Interviewer: How does a small helical binder hold on to a surface where arginines and lysines lie among aromatic and aliphatic side chains? That is the problem posed by this site on a NUMOD4 domain-containing protein from Bacteroidota.

The target sequence is: MILPFSTKINGKPNYFIEKIWRGFLHSRISSYCMYNIYNKCYSDAFGEIWDDKIDLLPKIHTIRLDNSNRWKEGNKIHFVINNRTAKRFQFAPVLDCVRIQKIEIIHKNKPIVKIDGRELNIYELQRLSSNDCFESVEDFFNYFKEDFKGKIIHWTNIKY

The starting minibinder is: QRLTPLERAQQAQRHQVRQLSRAAEEAGGASERDQRELRDTFESGLEADEDDDLHAEDADEDAR

Structure prediction before any mutation:
């Protein structure tokens, strides 16, 4: 299945390619040889290289709407930018979807997060936010301003 | 060009697979695992684009 990513948020680079690759290399899901192969391909197509910043937060999962319940364990994940265009680019190897967890964000009185029907404590919420490359829980809720139901799509063995 | 979204995606994928294969040859030391990963990317990418096109109206355009 295609898992599309943007390259910019509010007109600014988001570095999701580099952050996702940081996670792959840290957890040894892929190799620096493969990183260099994809990065060269990217450079040939776009005229830029990936920014290997020392302080990048790894991005090890994503939170998506999935009202049709299409995402399942064992699905192939295609990491793609510029989906459905002539500039479509797959920036990483195909991986297996390791886990799907249901996520619910509720803004009744104060924002809370439930994963698989269980409310997260503050430490679990900090971990969730950090693993999705948010700098803080505040930044997480500034992005998810409204009630949300969806899925956590995992390509690592982490579980909440 | 008057290509459909599926045809554009498939054309881009075929082009990228050629570029990946060339880069792997230039690297001169890609492991058997690395070569298998590149092959799997090509073989499953065509199916993934067809599946994406069939579910275009259900697609989630998550920027993140």
């Amino acid at each position: 299945m295609i898992l599309p990513f943007s390259t910019k948020i509010n007109g600014k680079p988001n570095y999701f390619i580099e952050k996702i690759w940081r996670g792959f290399l840290h957890s040894r899901i892929s190799s620096y040889c493969m990183y260099n192969i994809y990065n060269k391909c990217y450079s040939d197509a776009f005229g830029e290289i990936w920014d290997d910043k020392i302080d990048l937060l790894p991005k090890i999962h994503t939170i998506r709407l999935d009202n049709s319940n299409r995402w399942k364990e064992g699905n192939k994940i295609h990491f793609v930018i510029n989906n459905r265009t002539a500039k479509r680019f797959q920036f990483a190897p195909v991986l297996d979807c390791v886990r799907i967890q249901k996520i619910e964000i509720i803004h009744k009185n104060k924002p809370i997060v439930k994963i698989d029907g269980r409310e997260l404590n503050i430490y679990e919420l900090q971990r969730l936010s950090s693993n999705d490359c948010f700098e803080s829980v505040e930044d997480f809720f500034n992005y998810f301003k409204e009630d949300f139901k969806g899925k956590i799509i995992h390509w690592t063995n982490i579980k909440y | 060009q008057r290509l459909t979204p599926l045809e554009r995606a498939q054309q881009a994928q075929r082009h990228q697979v050629r570029q990946l294969s060339r880069a792997a040859e230039e690297a001169g030391g890609a492991s058997e695992r690395d070569q298998r990963e590149l092959r799997d990317t090509f073989e499953s990418g065509l199916e993934a684009d067809e599946d994406d096109d069939l579910h275009a109206e259900d697609a989630d355009e998550d920027a993140r």

Designer: It has to balance pairing polar groups against covering nonpolar ones, using two helices and a tail. All the structures and binding outcomes here are computed, not measured.

Interviewer: Would you label the binder edit E61→D a gain, a loss or neutral for binding?

Designer: Neutral, by prediction. E61, in the tail, has no lasting contact with the target. The shorter aspartate hydrogen-bonds to target N83 and forms a salt bridge with R84, yet these bring no clear benefit here. The starting design stays.

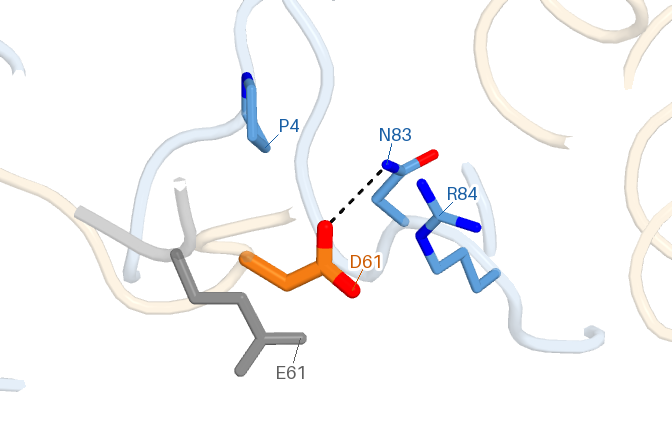
Binder edit E61→D, with the old side chain in gray, the new one in orange, and target P4, N83 and R84 in blue. The close-ups each come from a single predicted structure, whose polar contacts are dashed; only those that persist from model to model count as bonds in the text.

Interviewer: Would you expect R64→Y to help the binder engage the target?

Designer: No, predicted engagement seems unaffected. At the binder's last position, either side chain lies against target F16, F134 and Y143 while the backbone bonds to K59 and T62. Tyrosine adds contact with target I9 and removes a positive charge near K59, but hydrogen bonds to D132, C133 and S6 disappear. The changes may cancel, and arginine stays.

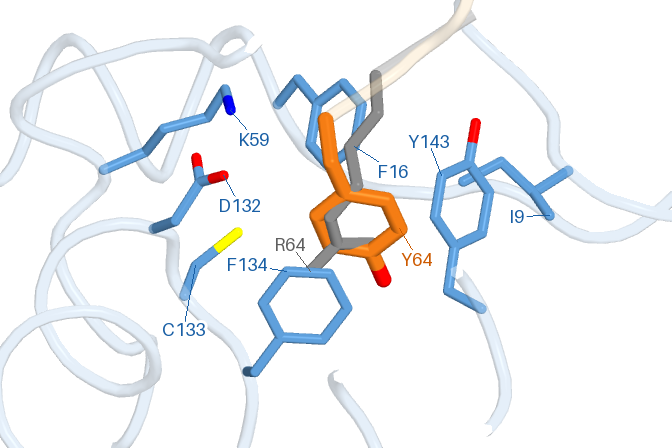
R64→Y with target I9, F16, K59, D132, C133, F134 and Y143.

Interviewer: Hypothetically, would A12→I make binding worse or better?

Designer: Far better, in the prediction. On the first helix, alanine touches only target R88, whereas isoleucine rests against both A86 and R88. Binder Q13 also gains a hydrogen bond to target Q90. A larger, branched nonpolar side chain probably covers this target loop more fully. This becomes the best design so far.

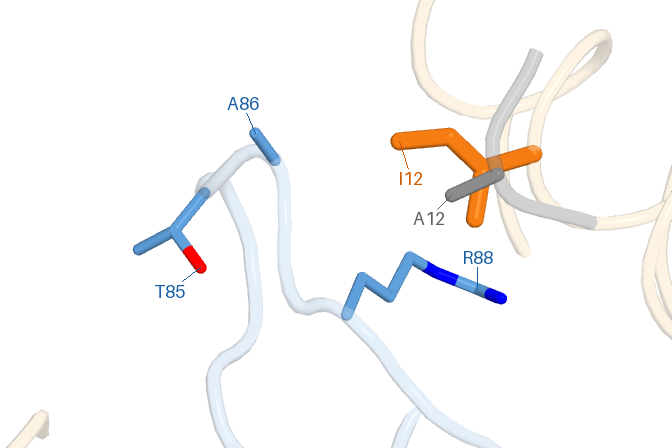
A12→I with target T85, A86 and R88.

Interviewer: If H55→F went into that design, would the complex be more or less stable?

Designer: Less stable, as modelled. H55, on the second helix, lies against target R70. Phenylalanine leaves that contact and only grazes R84, and binder D51 loses its salt bridge to target R70. The smaller, polar ring seems better suited to this charged patch, so histidine stays.

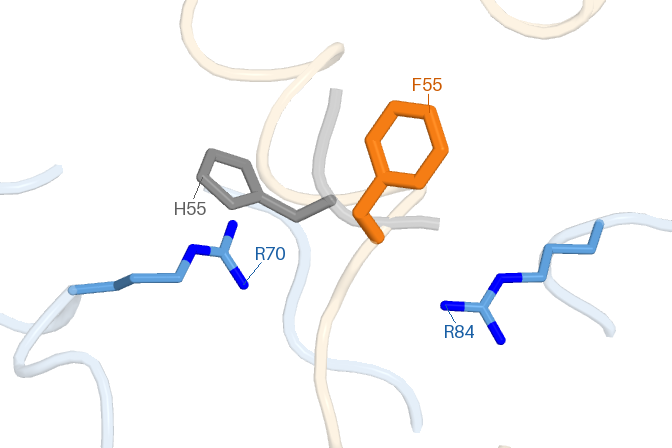
H55→F with target R70 and R84.

Interviewer: What happens to binding if we go with Q16→V?

Designer: Predicted binding gets much weaker. From the first helix, Q16 reaches target F89 and Q90 and hydrogen-bonds to the Q90 backbone. Valine gives all that up and touches target Y38 instead. It likely lacks both the reach and the polar tip this spot calls for, and the edit is dropped.

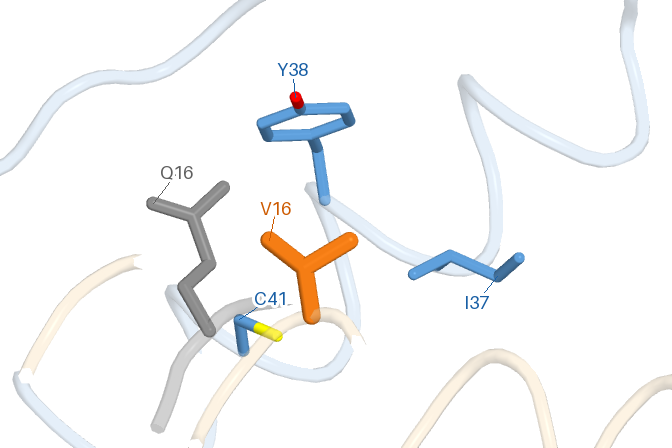
Q16→V, with the old binder laid onto the new pose, beside target I37, Y38 and C41.

Interviewer: Is A56→D expected to increase affinity?

Designer: No, a decrease is expected. The backbone of A56, late in the second helix, hydrogen-bonds to target R84, while aspartate finds no steady partner. Bonds from binder Q13 to target R88 and binder S44 to target H78 also go. Another charge in this acidic stretch may shift how the helix sits. Alanine stays.

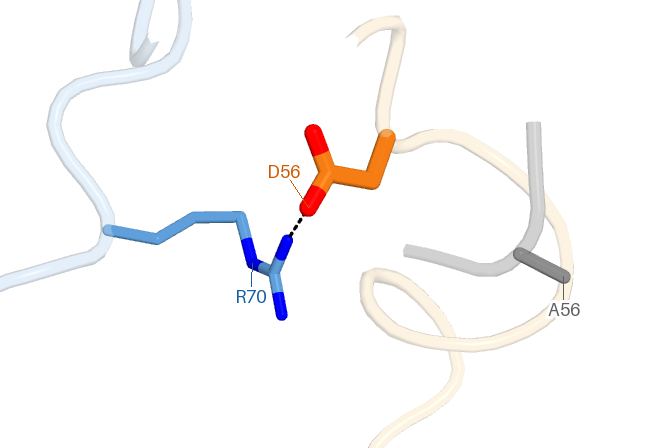
A56→D, with the old binder laid onto the new pose, beside target R70.

Interviewer: Is A63→H a gain, a loss or neutral?

Designer: Neutral, as computed. Histidine adds contact with target P4 and F5, but this tail residue holds target S6 through its backbone either way. That may matter more than the side chain, and the edit isn't kept.

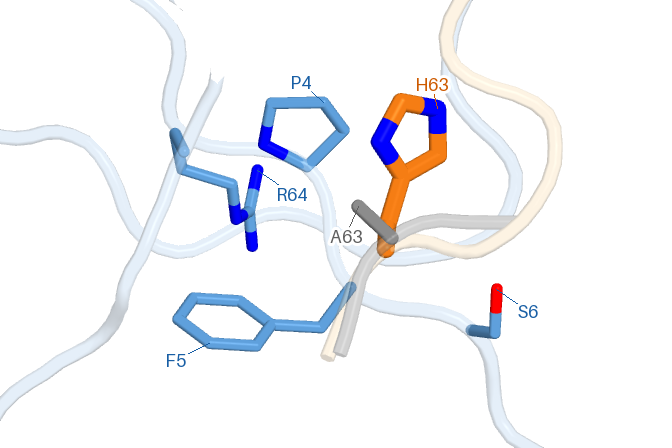
A63→H with target P4, F5, S6 and R64.

Interviewer: Would you expect E61→D to help engagement now that the binder carries I12?

Designer: Yes, it is predicted to help. Where glutamate has no steady contact, aspartate nestles against target N83 and R84, hydrogen-bonding to the former and pairing with the latter's charge. Much the same contacts bring no gain in the starting design, so they don't explain the difference; their value apparently depends on the rest of the binder. D61 joins I12 in the best design so far.

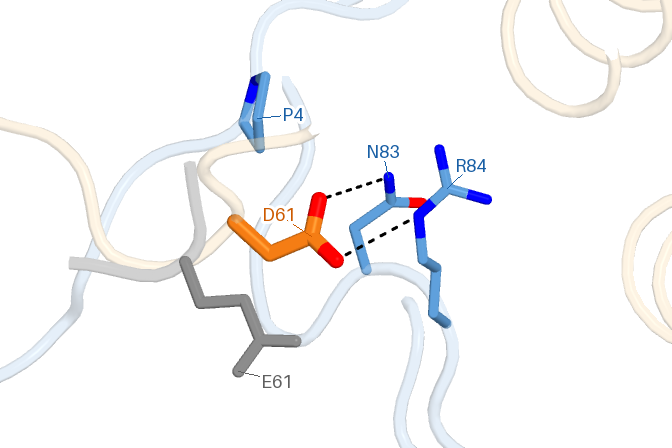
E61→D with target P4, N83 and R84.

Interviewer: Would Q13→W make this binder worse or better at binding?

Designer: Better, the prediction says. Q13, on the first helix, hydrogen-bonds to target R88 and Q90. Tryptophan gives up those bonds and lies against Q90. Exposed hydrogen bonds compete with water, so covering the surface with a broad ring may be worth more. W13 is carried forward.

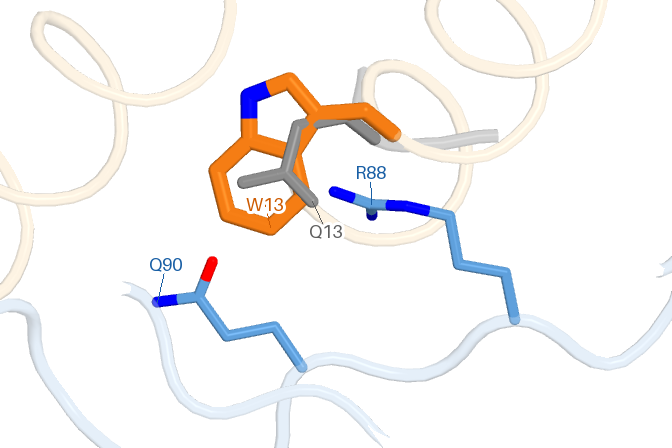
Q13→W with target R88 and Q90.

Interviewer: With D34→A, would the complex be more or less stable?

Designer: It is predicted to be less stable. D34, early in the second helix, hydrogen-bonds to target S31 and sits against M34. Alanine only brushes M34, and binder R33 and E37 lose their bonds to target R28, I29 and S30. Aspartate seems to support a whole polar network along that loop, so it stays.

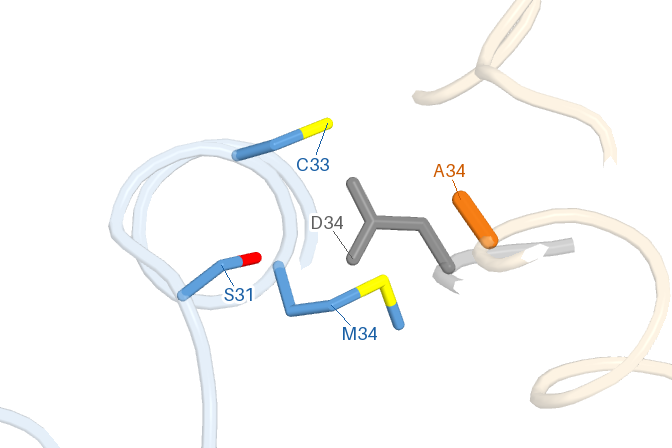
D34→A with target S31, C33 and M34.

Interviewer: What does A63→G do to binding?

Designer: Nothing really; modelled binding is roughly unchanged. Glycine loses alanine's contact with the target's R64, but keeps the backbone bonds to target S6 and adds a bond to P4. As with histidine, this suggests that the position works mainly through its backbone. Alanine remains.

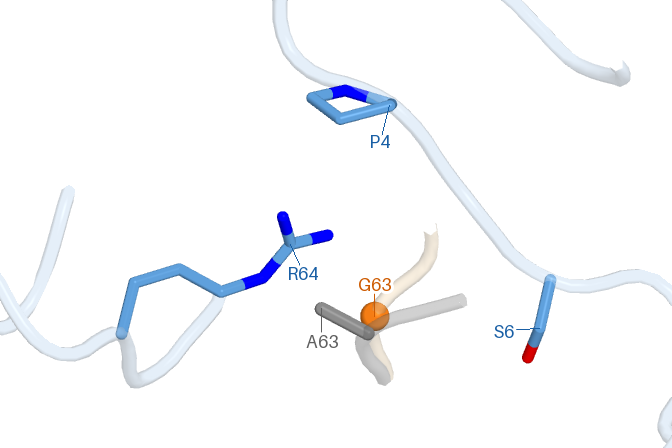
A63→G with target P4, S6 and R64.

Interviewer: Should we expect D49→L to raise affinity?

Designer: Yes, an increase is expected. D49, on the second helix, forms a salt bridge with target R88. Leucine instead meets target I2, which binder A48 stops touching. Plausibly, the nonpolar contact is worth more than a charge pair that must shed water to form. The best design so far now includes L49.

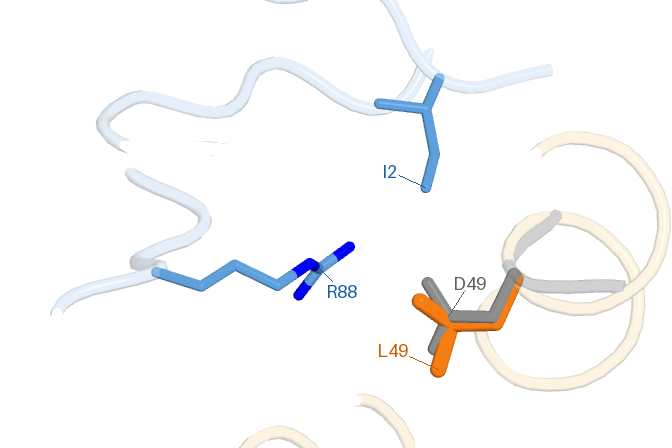
D49→L with target I2 and R88.

Interviewer: How would you label R8→Q: gain, loss or neutral?

Designer: Predicted neutral. Neither residue makes lasting contact with the target from this early part of the first helix, which probably explains the indifference. R8 stays.

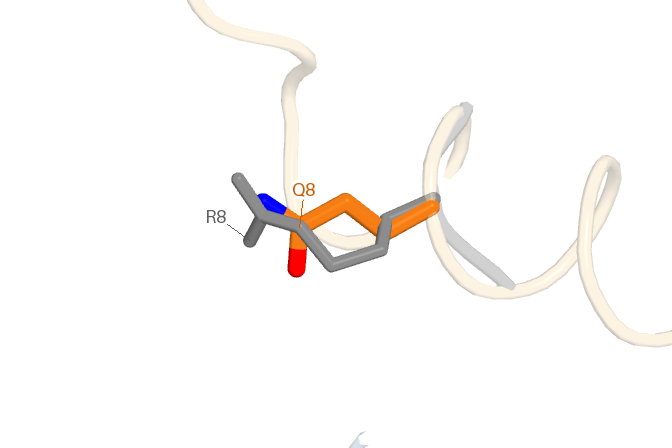
R8→Q, with no target residue close enough to be drawn.

Interviewer: Would you expect Q19→E to help the binder engage?

Designer: No, computed engagement looks unaffected. Q19, on the first helix, only skims target C41. Glutamate puts a negative charge near the target's D44, with no evident penalty, perhaps because water screens the repulsion. The edit isn't kept.

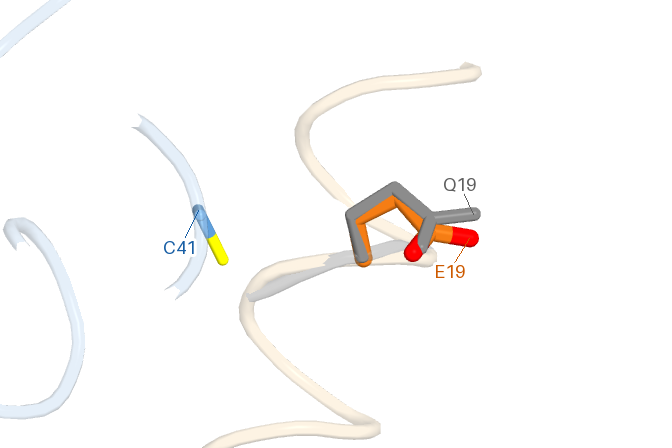
Q19→E with target C41.

Interviewer: Hypothetically, is binding worse or better with I12→V?

Designer: Neither, by prediction. Valine keeps the contact with target R88 and loses the one with A86. Touching A86 is therefore unlikely to be the main reason for isoleucine's advantage over alanine; branched nonpolar bulk against R88 may be enough. I12 stays.

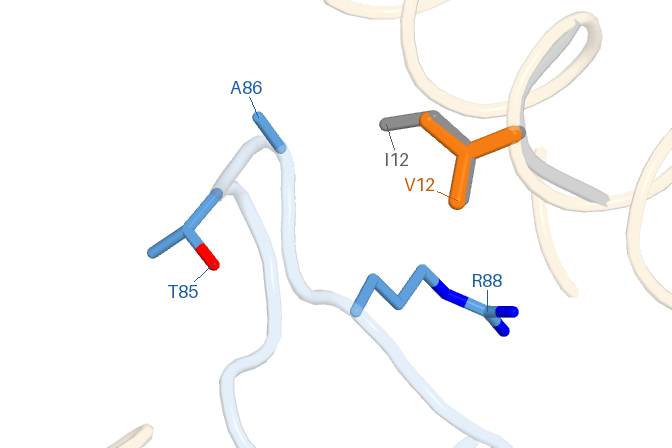
I12→V with target T85, A86 and R88.

Interviewer: If Q16→W went in, would the complex be more or less stable?

Designer: Far less stable, as modelled. Tryptophan still touches target F89 and Q90 and adds Y38, but the hydrogen bond to the Q90 backbone is gone. Binder I12 and L49 also lose their target contacts. Since small valine and large tryptophan both fare much worse, glutamine's amide is probably what counts. Q16 stays.

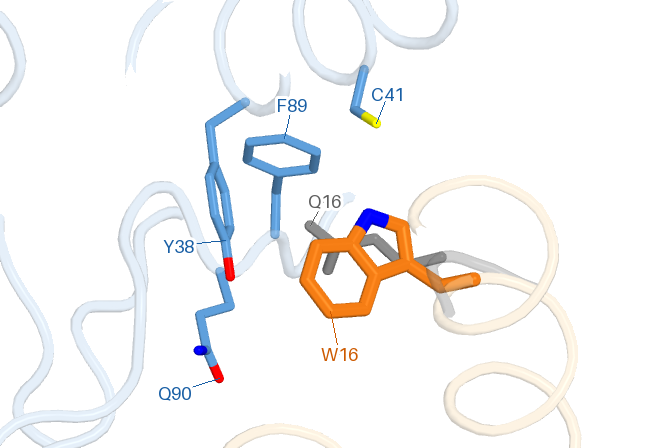
Q16→W with target Y38, C41, F89 and Q90.

Interviewer: What happens if we go with E26→H?

Designer: Predicted binding hardly changes. E26, late in the first helix, has only a glancing contact with target K40, and histidine has no steady partner. There seems to be little to lose here, and glutamate remains.

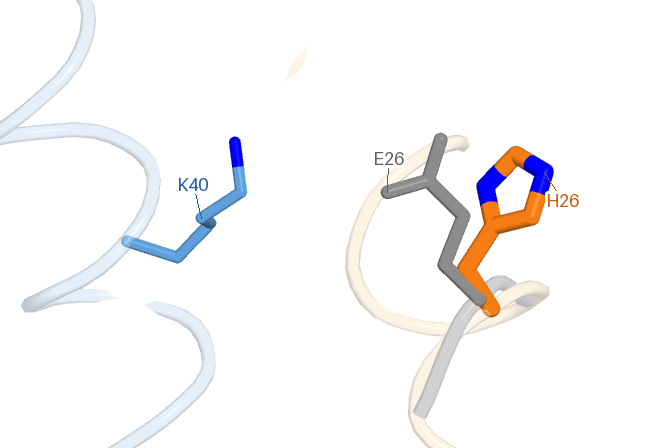
E26→H with target K40.

Interviewer: Is G45→L expected to increase affinity for the target?

Designer: No, it is expected to lower it. G45, in the second helix, just grazes target H78. Leucine makes fuller contact there, but binder L49 loses target I2, which A48 touches instead. The added bulk may keep the helix from settling as before. Glycine stays.

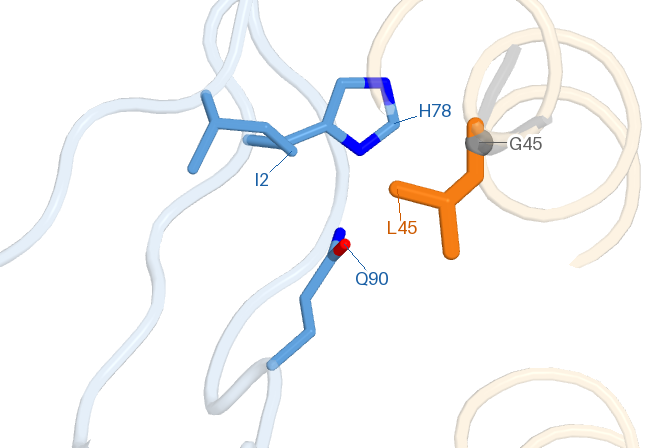
G45→L with target I2, H78 and Q90.

Interviewer: Does D51→F count as a gain, a loss or neutral?

Designer: Neutral, in the prediction. D51, on the second helix, forms a salt bridge with target R70. Phenylalanine instead rests against target M1 and R70, while binder H55 loses its hydrogen bond to R70. The new packing may just offset the lost polar contacts, and the edit isn't kept.

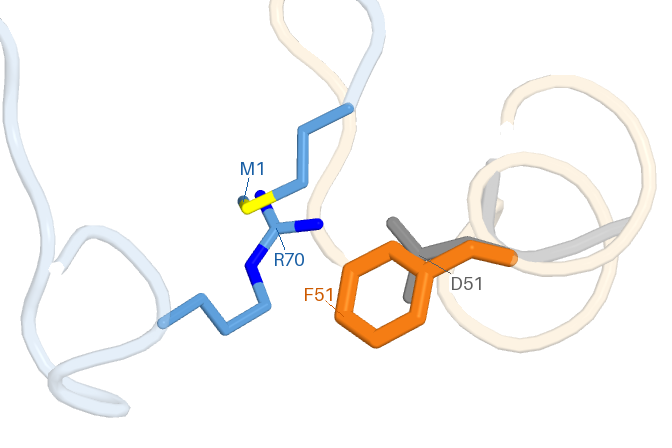
D51→F with target M1 and R70.

Interviewer: Which design comes out best overall?

Designer: The one combining A12→I, Q13→W, D49→L and E61→D. It is predicted to bind far better than the start, and its interface is modelled with confidence.

Its sequence is: QRLTPLERAQQIWRHQVRQLSRAAEEAGGASERDQRELRDTFESGLEALEDDDLHAEDADDDAR

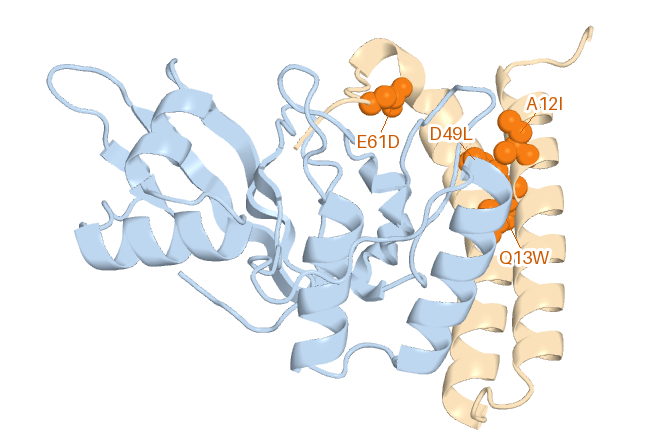
The whole final complex, with the target in pale blue, the binder in pale orange, and side chains that differ from the start as orange spheres.

Interviewer: So what does this target want from a binder?

Designer: On the binder's first helix, the predictions favor a branched nonpolar residue at 12, isoleucine or valine, against target R88, and tryptophan at 13 against target Q90. Beside them, they strongly favor glutamine at 16, bonded to the target's backbone.

On the second helix, they favor aspartate at 34 by target S31, leucine at 49 against target I2, and histidine at 55 beside target R70. In the tail, aspartate at 61 pairs with target N83 and R84, with a benefit seen only once I12 is present. Binder positions 63 and 64 make backbone bonds and tolerate the substitutions tried, and the edits at 8, 19, 26 and 51 make little difference.

The predictions argue against replacing the binder's Q16 or H55 with the hydrophobic residues tried, trimming D34 to alanine, adding bulk at 45, or putting an acid at 56. Overall, they favor nonpolar coverage at 12, 13 and 49, with the polar contacts at 16, 34 and 61 kept in place.